# Antibody swaps on a helical face of a Cellulomonas STAS domain

The antibody Fv reviewed here covers a mostly helical surface of a STAS domain-containing protein from Cellulomonas. Exposed hydrophobic side chains lie toward one side of this surface, and arginines and a histidine toward the other.

Target sequence: MDGVAQVWGPEDRVGTVRVLATAEAVEITLTGEVDAELGEELDAAARVVHEYGLPVRMDATDVTFMDSTGVRLIARCYANGPVTVTASPTVRFLLEILAMDDVLAAPQ

Starting antibody: VH: QVQLVQSGAELKKPGASVKLSCKASGYDFERYILSWVKQATGQGLEWIGEILSALNFIYYNEKFKGRATLTADKSTSTAYMELRSLRSEDSAVYFCARTGKLFTFGIWGTGTTVTVSS VL: DIQMTQSPSSLSASVGDRVTITCKASDHIYNLLAWYQQKPGQAPRLLISGASTLETGVPSRFSGSGTGKDYTLTISSLQPEDFATYYCQQTDSLPFTFGGGTKVEIK

This is the structural model for those sequences.
């Protein structure tokens, strides 16, 4: 099934969430500042992950800030199934202090 | 060798304050979230709040906000919880715990018994 | 706040029995559930994280299952050292909340 693409959050916001469900994975792209302003979009992403039950591939390379609301999405994905995160330095630091750095993708 | 050693038992009167300590060893103290948990006699567990000193992040359970204060001293690797305006229902064992993967508590302190009586 | 309803509050079983403890969340917690064991006079010990991941050093007779709001801890063959109180905890939403506990007594 070629995916249902959903763009979450307008491009003029400081941060964005995009979700694409494919036949093999749920692909999530996070950019900019990921915080409570994106709460509804992050919750919707978690629901898609739960509904599809597929591995998650998360691209967070363009995330400049993340608070507990963004980490909550990663934790929800991790507890639901396999997840791989490609992280900016900010996201990598957060995952390391939370002992969740085993989700990090190998450097390319 | 990761350990959380807590201060000794406290006997207090209603209206007093208590400041409990939790000394960490065997890990990089400021880079891990530390939580405080209450267990009243014959009752379950209740989360009080958490502190991450590397980012100066503190979060309280609303039930304890205004009476509990969490602090940390990085130089001694010691966390503190102060509870003010003590009541009889504050009689409990208080644990500190290091928060780990998925926000679970894998390392617990030894516990401090607080008794509030007139 | 998410309420965690744990049952039964106590049970008695024989060595070798299969024991099942359940925990229900008032809202969906996305498998962000932990199980703890606590013996008298001791701090809790983490058994399971993420609903089903067994922590290092925990015997394989312990297992966790469930999703959504409904979660289960199973001890496949109860041993004498399993006498304890067991607690679930949700870690999805602040404040983190615990179930009321299940006291397991060995006959």
């Amino acid at each position: 099934m070629d995916g249902v693409a959903q763009v979450w959050g307008p491009e003029d916001r400081v941060g964005t969430v995009r979700v694409l469900a494919t036949a093999e994975a749920v692909e999530i792209t996070l950019t900019g500042e990921v915080d409570a302003e994106l709460g509804e979009e992050l919750d919707a992403a978690a629901r898609v992950v739960h509904e599809y039950g597929l591995p998650v591939r998360m691209d967070a390379t363009d995330v400049t800030f993340m608070d507990s609301t963004g980490v909550r999405l990663i934790a929800r994905c991790y507890a639901n199934g396999p997840v791989t995160v490609t992280a900016s330095p900010t996201v990598r630091f957060l995952l390391e202090i939370l002992a969740m750095d085993d989700v990090l993708a190998a450097p390319q | 060798q990761v350990q959380l050693v807590q201060s000794g038992a406290e006997l207090k009167k209603p209206g007093a304050s208590v400041k409990l300590s939790c000394k960490a060893s065997g890990y990089d103290f400021e880079r891990y979230i530390l939580s405080w948990v209450k267990q009243a006699t014959g009752q379950g567990l209740e989360w009080i709040g958490e502190i991450l000193s590397a980012l100066n992040f503190i979060y309280y359970n609303e039930k304890f906000k205004g009476r509990a204060t969490l602090t940390a001293d990085k130089s001694t690797s010691t966390a503190y919880m102060e509870l003010r305006s003590l009541r009889s229902e504050d009689s409990a064992v208080y644990f500190c715990a290091r928060t780990g993967k998925l926000f679970t508590f894998g390392i617990w302190g030894t516990g401090t018994t607080v008794t509030v009586s007139s | 706040d998410i309420q965690m309803t744990q049952s039964p509050s106590s049970l008695s079983a024989s060595v070798g029995d299969r024991v099942t403890i359940t925990c229900k969340a008032s809202d969906h917690i996305y498998n962000l559930l932990a199980w703890y064991q606590q013996k008298p006079g001791q701090a809790p010990r983490l058994l399971i994280s993420g609903a089903s991941t067994l922590e290092t050093g925990v015997p394989s007779r312990f297992s966790g299952s469930g999703t959504g709001k409904d979660y289960t801890l199973t001890i496949s063959s109860l041993q004498p050292e399993d006498f304890a109180t067991y607690y679930c905890q949700q870690t999805d939403s602040l404040p983190f909340t615990f179930g009321g506990g299940t006291k397991v007594e060995i006959k």

Every structure and effect on binding described here comes from computation, with no experiment behind it. The prefixes H: and L: mark the antibody's heavy and light chains, and unprefixed residues belong to the target. Numbering is sequential along each chain. Each design is compared with the parent sequence, the best one up to that point.

## 1. H:L102Y

H:Leu102, in CDR-H3, rests against helical residues Ala75 and Tyr78. Tyrosine here is predicted to destabilize the complex. The ring keeps Tyr78 but trades Ala75 for Ala79, and L:Asp92 loses its backbone hydrogen bond to Arg72. Leucine probably fits this stretch of helix better than the longer phenol does, and it stays.

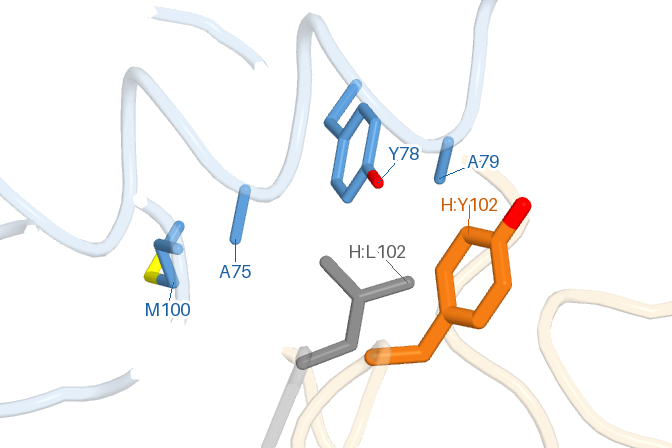
H:L102Y near Ala75, Tyr78 and Ala79, with the old side chain gray, the new one orange and target residues blue. Throughout, dashed lines are the polar contacts of just the one model drawn; only those that persist from model to model count as bonds in the text.

## 2. L:S93D

L:Ser93, in CDR-L3, hydrogen-bonds to Arg72. With aspartate, computed binding goes up. The hydrogen bond becomes a salt bridge, and the gain likely comes from placing a negative charge beside the arginine. This design becomes the parent sequence.

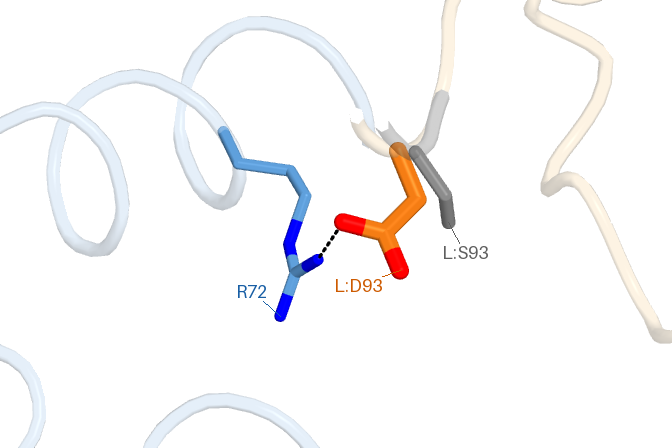
L:S93D beside Arg72.

## 3. H:R31S/L:N31Y/L:D92T

H:Arg31 grazes Glu96 and Ile97, L:Asn31 touches Ala79 and hydrogen-bonds to its backbone, and L:Asp92 forms a salt bridge with Arg76. The combination is far inferior by the score and is dropped.

H:Ser31 only brushes Ile97. L:Tyr31 meets Ala79 and Asn80 without the hydrogen bond, L:Thr92 offers Arg76 only neutral hydrogen bonds, and L:Asp93 loses its bridge to Arg72. Giving up the charge pairing at both arginines plausibly outweighs new CDR-H2 contacts with Phe65, Asp67 and Leu94.

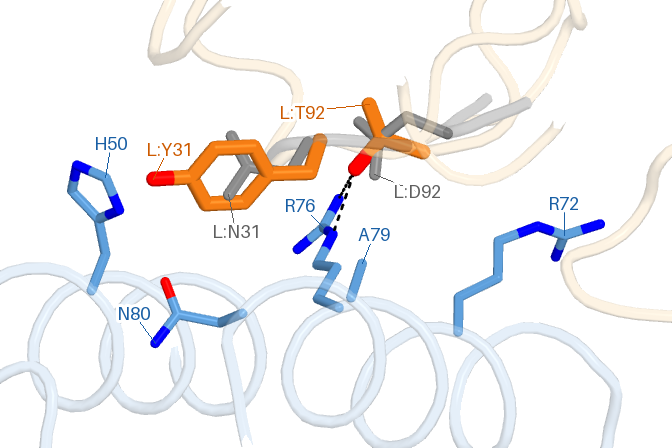
L:N31Y/L:D92T with Arg72, Arg76, Ala79 and Asn80.

## 4. H:L55I/H:K101F

H:Leu55 lies against Phe93, while H:Lys101 leans on Tyr78, hydrogen-bonds to it and pairs with the target's Asp102. These swaps are predicted to diminish binding sharply, so neither is kept. H:Ile55 finds no consistent partner, and H:Phe101 retains only nonpolar contact with Tyr78. Either the altered branching at H:55 or the missing charge at H:101 could be responsible.

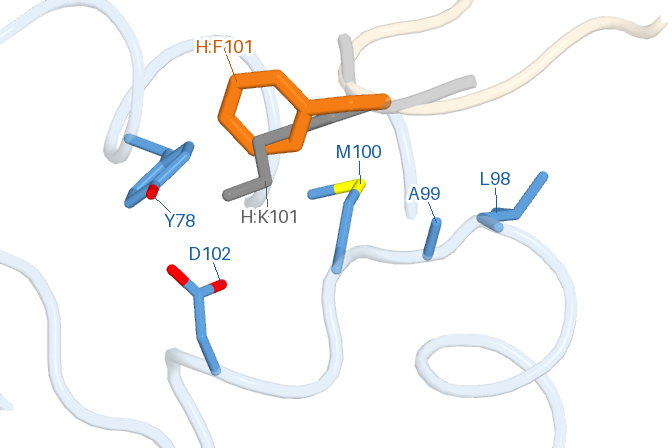
H:K101F with Tyr78, Ala99 and Asp102.

## 5. H:K101W/H:L102V/L:N31Y

All three original residues meet one stretch of helix: H:Lys101 at Tyr78 (also reaching Asp102), H:Leu102 at Ala75 and Tyr78, and L:Asn31 at Ala79. Computed binding falls steeply, and the parent sequence stands. The complex cannot be modelled reliably, leaving the new contacts unknown. Tryptophan lacks lysine's charge, valine lacks leucine's reach, and tyrosine may again forfeit the bond to Ala79.

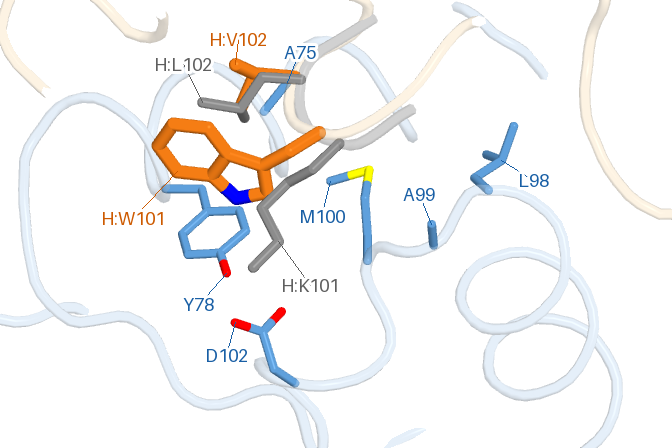
H:K101W/H:L102V with Ala75, Tyr78 and Asp102.

## 6. H:L52N/H:F103D/L:Y30M

H:Leu52 skims Ile97, H:Phe103 sits against Val71 and Leu98, and L:Tyr30 spans Ala46, Arg47, His50 and Arg76. This design is predicted to destabilize the complex severely and is discarded. Its placement is uncertain. A carboxylate facing valine and leucine is a likely liability, since burying an unpaired charge is costly, but the other swaps may contribute.

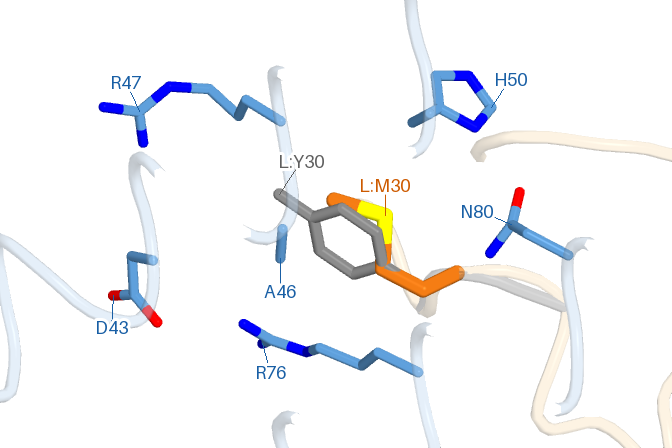
L:Y30M, overlaid on the parent's pose, with Ala46, Arg47, His50 and Arg76.

## 7. L:L32K/L:D92W

L:Leu32 nestles against Ala75, Arg76 and Ala79, and L:Asp92 pairs with that same arginine. By the score, the result is far inferior, so the parent sequence is unchanged. No dependable binding geometry emerges. Adding a positive charge near Arg76 while removing its acidic partner probably works against this basic surface.

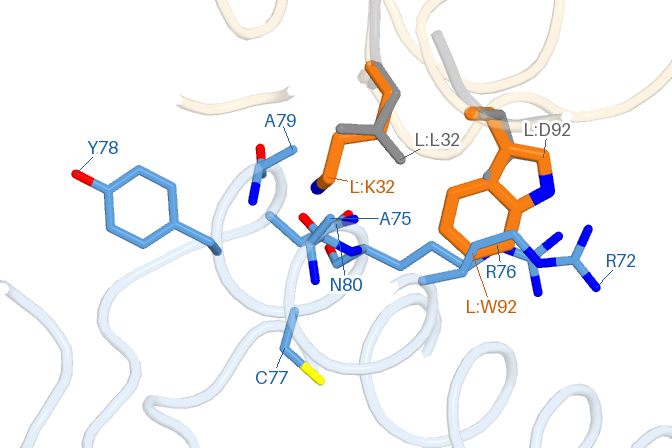
L:L32K/L:D92W, overlaid on the parent's pose, with Arg72, Ala75, Arg76 and Ala79.

## 8. H:R31N/H:L102F/L:Y30E

H:Arg31 lightly contacts Glu96 and Ile97, H:Leu102 meets Ala75 and Tyr78, and L:Tyr30 covers Ala46, Arg47, His50 and Arg76. Computed binding goes down a long way, and the swaps are set aside.

H:Asn31 reaches Phe93, H:Phe102 adds Ala79, and H:Lys101 gains a backbone hydrogen bond with Leu98. L:Glu30 keeps Arg76, without a salt bridge, and makes a backbone hydrogen bond to Asn80. However, it leaves Ala46, Arg47 and His50, and L:His28 also lets go of His50. Uncovering that helix may be the main cost.

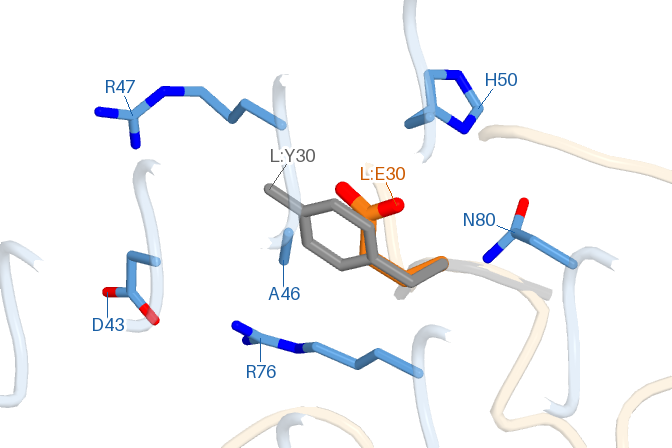
L:Y30E with Ala46, Arg47, His50, Arg76 and Asn80.

## 9. L:Y30V/L:D92E

Both original residues engage Arg76, L:Asp92 through a salt bridge and L:Tyr30 while also covering Ala46, Arg47 and His50. The pair is predicted to diminish binding greatly and is not retained. The model gives no trustworthy view of the interface. Glutamate preserves the charge, so the trouble may be its extra length, valine's smaller surface, or both.

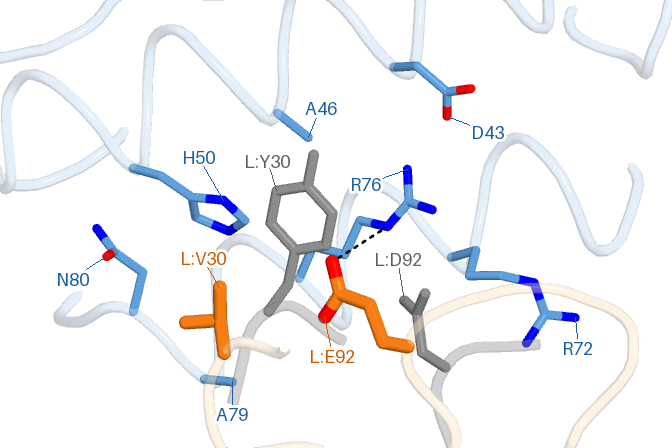
L:Y30V/L:D92E with Ala46, His50 and Arg76.

## 10. H:K101R/L:Y30G/L:D92N

H:Lys101 engages Tyr78 and Asp102, L:Tyr30 bridges from the His50 helix to Arg76, and L:Asp92 pairs with Arg76. The design proves much inferior by the score, leaving the parent sequence in place. Its docking is unresolved. Arginine conserves the positive charge, whereas glycine removes the ring and asparagine neutralizes the acid, making the light-chain swaps the likelier culprits.

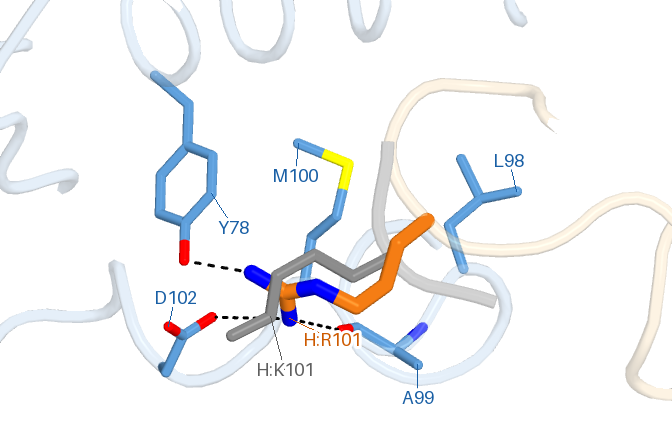
H:K101R with Tyr78, Ala99 and Asp102.

## 11. H:F103L/L:N31P/L:G50P

H:Phe103 contacts Val71 and Leu98, L:Asn31 hydrogen-bonds to the Ala79 backbone, and L:Gly50 just reaches Ala79. Together these swaps are predicted to destabilize the complex substantially, and none carries forward.

H:Leu103 loses Val71 and scarcely meets Leu98. L:Pro31 loses the hydrogen bond and only grazes Ala79, although L:Pro50 settles against it. Leucine may be too small for its site, and the prolines may also strain their loops.

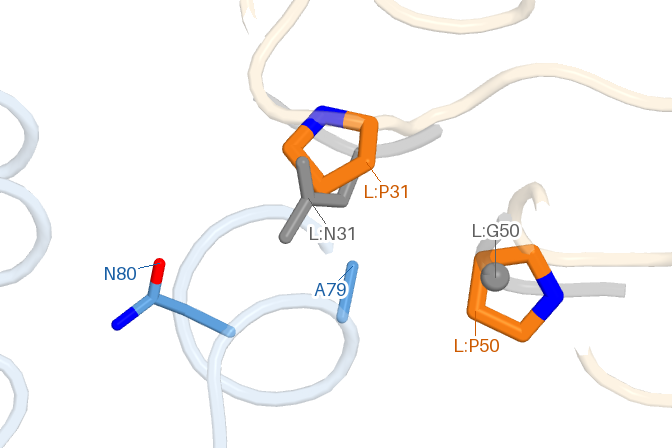
L:N31P/L:G50P with Ala79 and Asn80.

## 12. H:L102Y/L:G50P

H:Leu102 rests on Ala75 and Tyr78, with L:Gly50 at the fringe of Ala79. Computed binding goes down, so the parent sequence remains. As in design 1, H:Tyr102 trades Ala75 for Ala79. L:Pro50 also presses against Ala79, but that added contact apparently does not make up for the tyrosine.

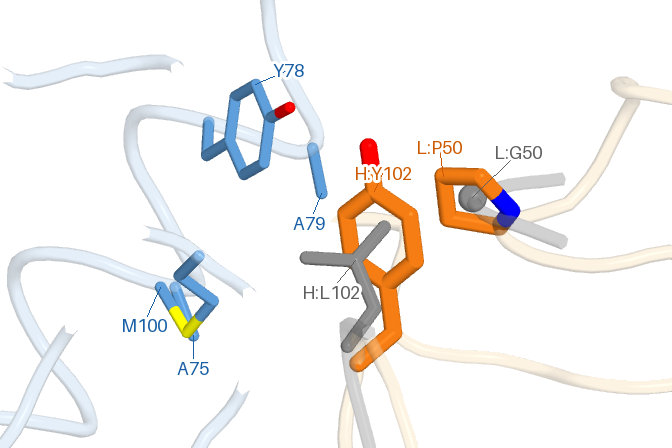
H:L102Y/L:G50P with Ala75, Tyr78 and Ala79.

## 13. H:F57R/H:F103Y

H:Phe57, in CDR-H2, has no regular target partner, and H:Phe103 lies against Val71 and Leu98. The pair is predicted to boost binding and becomes the parent sequence.

H:Arg57 hydrogen-bonds to the backbone of Met66, in a target loop, while H:Tyr103 preserves the ring's contacts. H:Lys101 gains a backbone hydrogen bond with Leu98, and L:His28 loses His50. Arginine's long reach to the loop is a plausible source of the gain, although neither swap is tested alone.

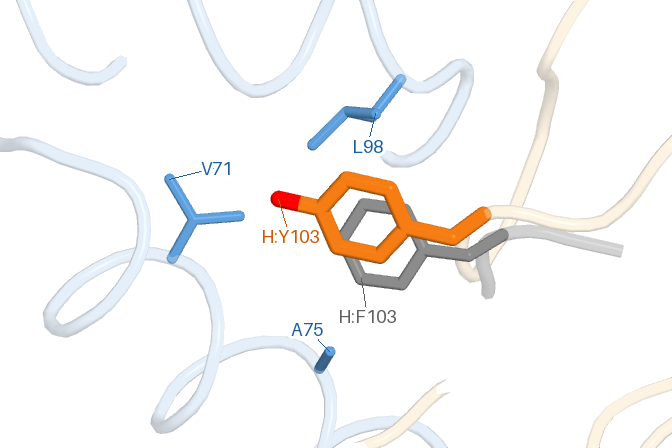
H:F103Y with Val71, Ala75 and Leu98.

## 14. H:R31L/L:L32Y

In the current parent sequence, H:Arg31 lies along Phe93, and L:Leu32 fits against Ala75, Arg76 and Ala79. Computed binding drops heavily, and both swaps are rejected. The antibody's position cannot be established. Tyrosine may be too bulky so close to the helix, and leucine removes a positive charge near Glu96.

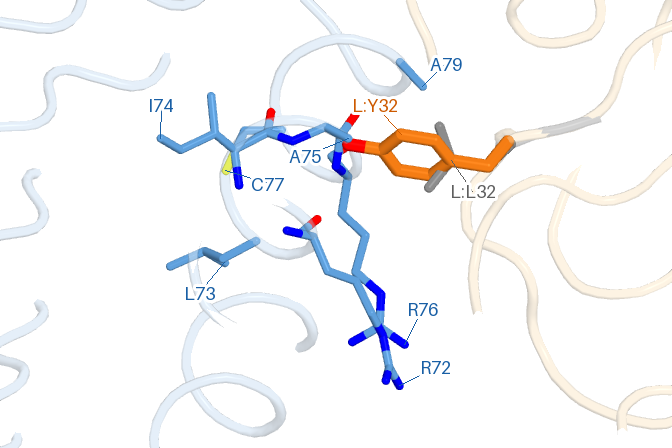
L:L32Y, overlaid on the parent's pose, with Ala75, Arg76 and Ala79.

## 15. H:Y32H/H:L34I/H:Y103F

H:Tyr32 brushes Ile97, H:Leu34 makes no lasting target contact, and H:Tyr103 meets Val71 and Leu98. This design is superior by the score and becomes the parent sequence.

Contacts at all three positions are essentially unchanged, so they do not explain the gain, though L:His28 returns to His50. Because phenylalanine is restored, the tyrosine hydroxyl at H:103 appears dispensable.

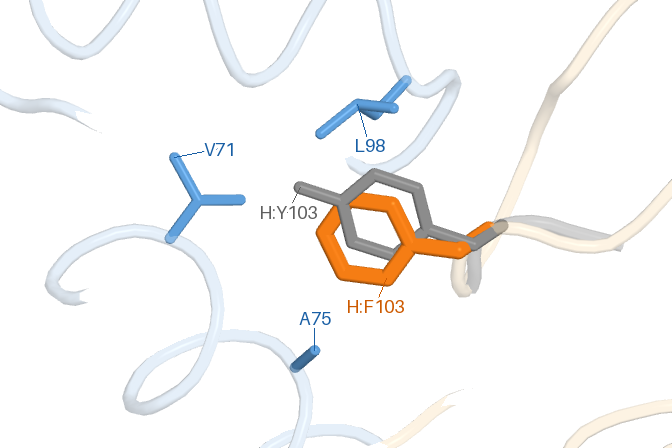
H:Y103F with Val71, Ala75 and Leu98.

## The resulting antibody

Design 15 is the best overall, carrying H:Y32H/H:L34I/H:F57R/L:S93D. It is far superior to the starting antibody by the score, and its interface is predicted with confidence.

Final sequence: VH: QVQLVQSGAELKKPGASVKLSCKASGYDFERHIISWVKQATGQGLEWIGEILSALNRIYYNEKFKGRATLTADKSTSTAYMELRSLRSEDSAVYFCARTGKLFTFGIWGTGTTVTVSS VL: DIQMTQSPSSLSASVGDRVTITCKASDHIYNLLAWYQQKPGQAPRLLISGASTLETGVPSRFSGSGTGKDYTLTISSLQPEDFATYYCQQTDDLPFTFGGGTKVEIK

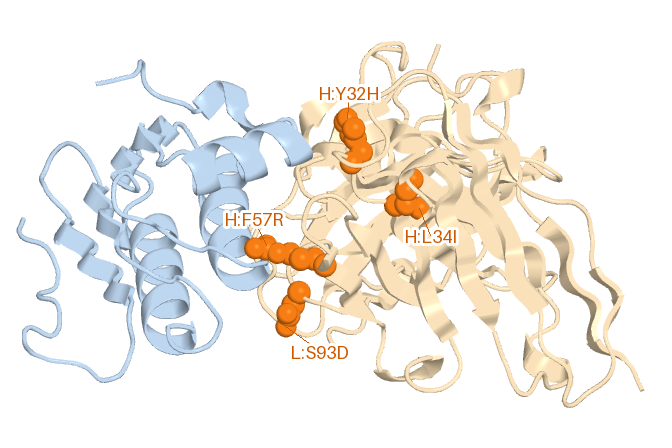
The final complex, with the target pale blue, the antibody pale orange and side chains that differ from the start as orange spheres.

## What the predictions favor on this target

The predictions favor short acidic side chains facing the arginines: L:Asp93 for Arg72 and L:Asp92 for Arg76. L:Asp93 has the clearest support, as the only gain from a lone swap.

The nonpolar surface suits an aromatic ring at H:103 against Val71 and Leu98, and leucines at H:102 and L:32 along the Ala75 to Ala79 stretch. H:Ile33 and H:Leu52 cover Ile97, while H:Ala54 and H:Leu55 cover Phe93. L:Tyr30 provides a broad surface across Ala46, His50 and Arg76.

Polar groups secure the edges, with L:Asn31 bonding to the Ala79 backbone, H:Arg57 to the Met66 backbone and H:Arg31 pairing with Glu96. H:Lys101 lies against Tyr78 and Ala99, although its earlier bridge to Asp102 is absent from the final model.

The predictions disfavor tyrosine at H:102. They also caution against replacing L:Tyr30, L:Asn31, L:Leu32, L:Asp92 or H:Lys101, and against a charged or smaller residue at H:103. Those warnings come from combined swaps, so each individual penalty remains uncertain.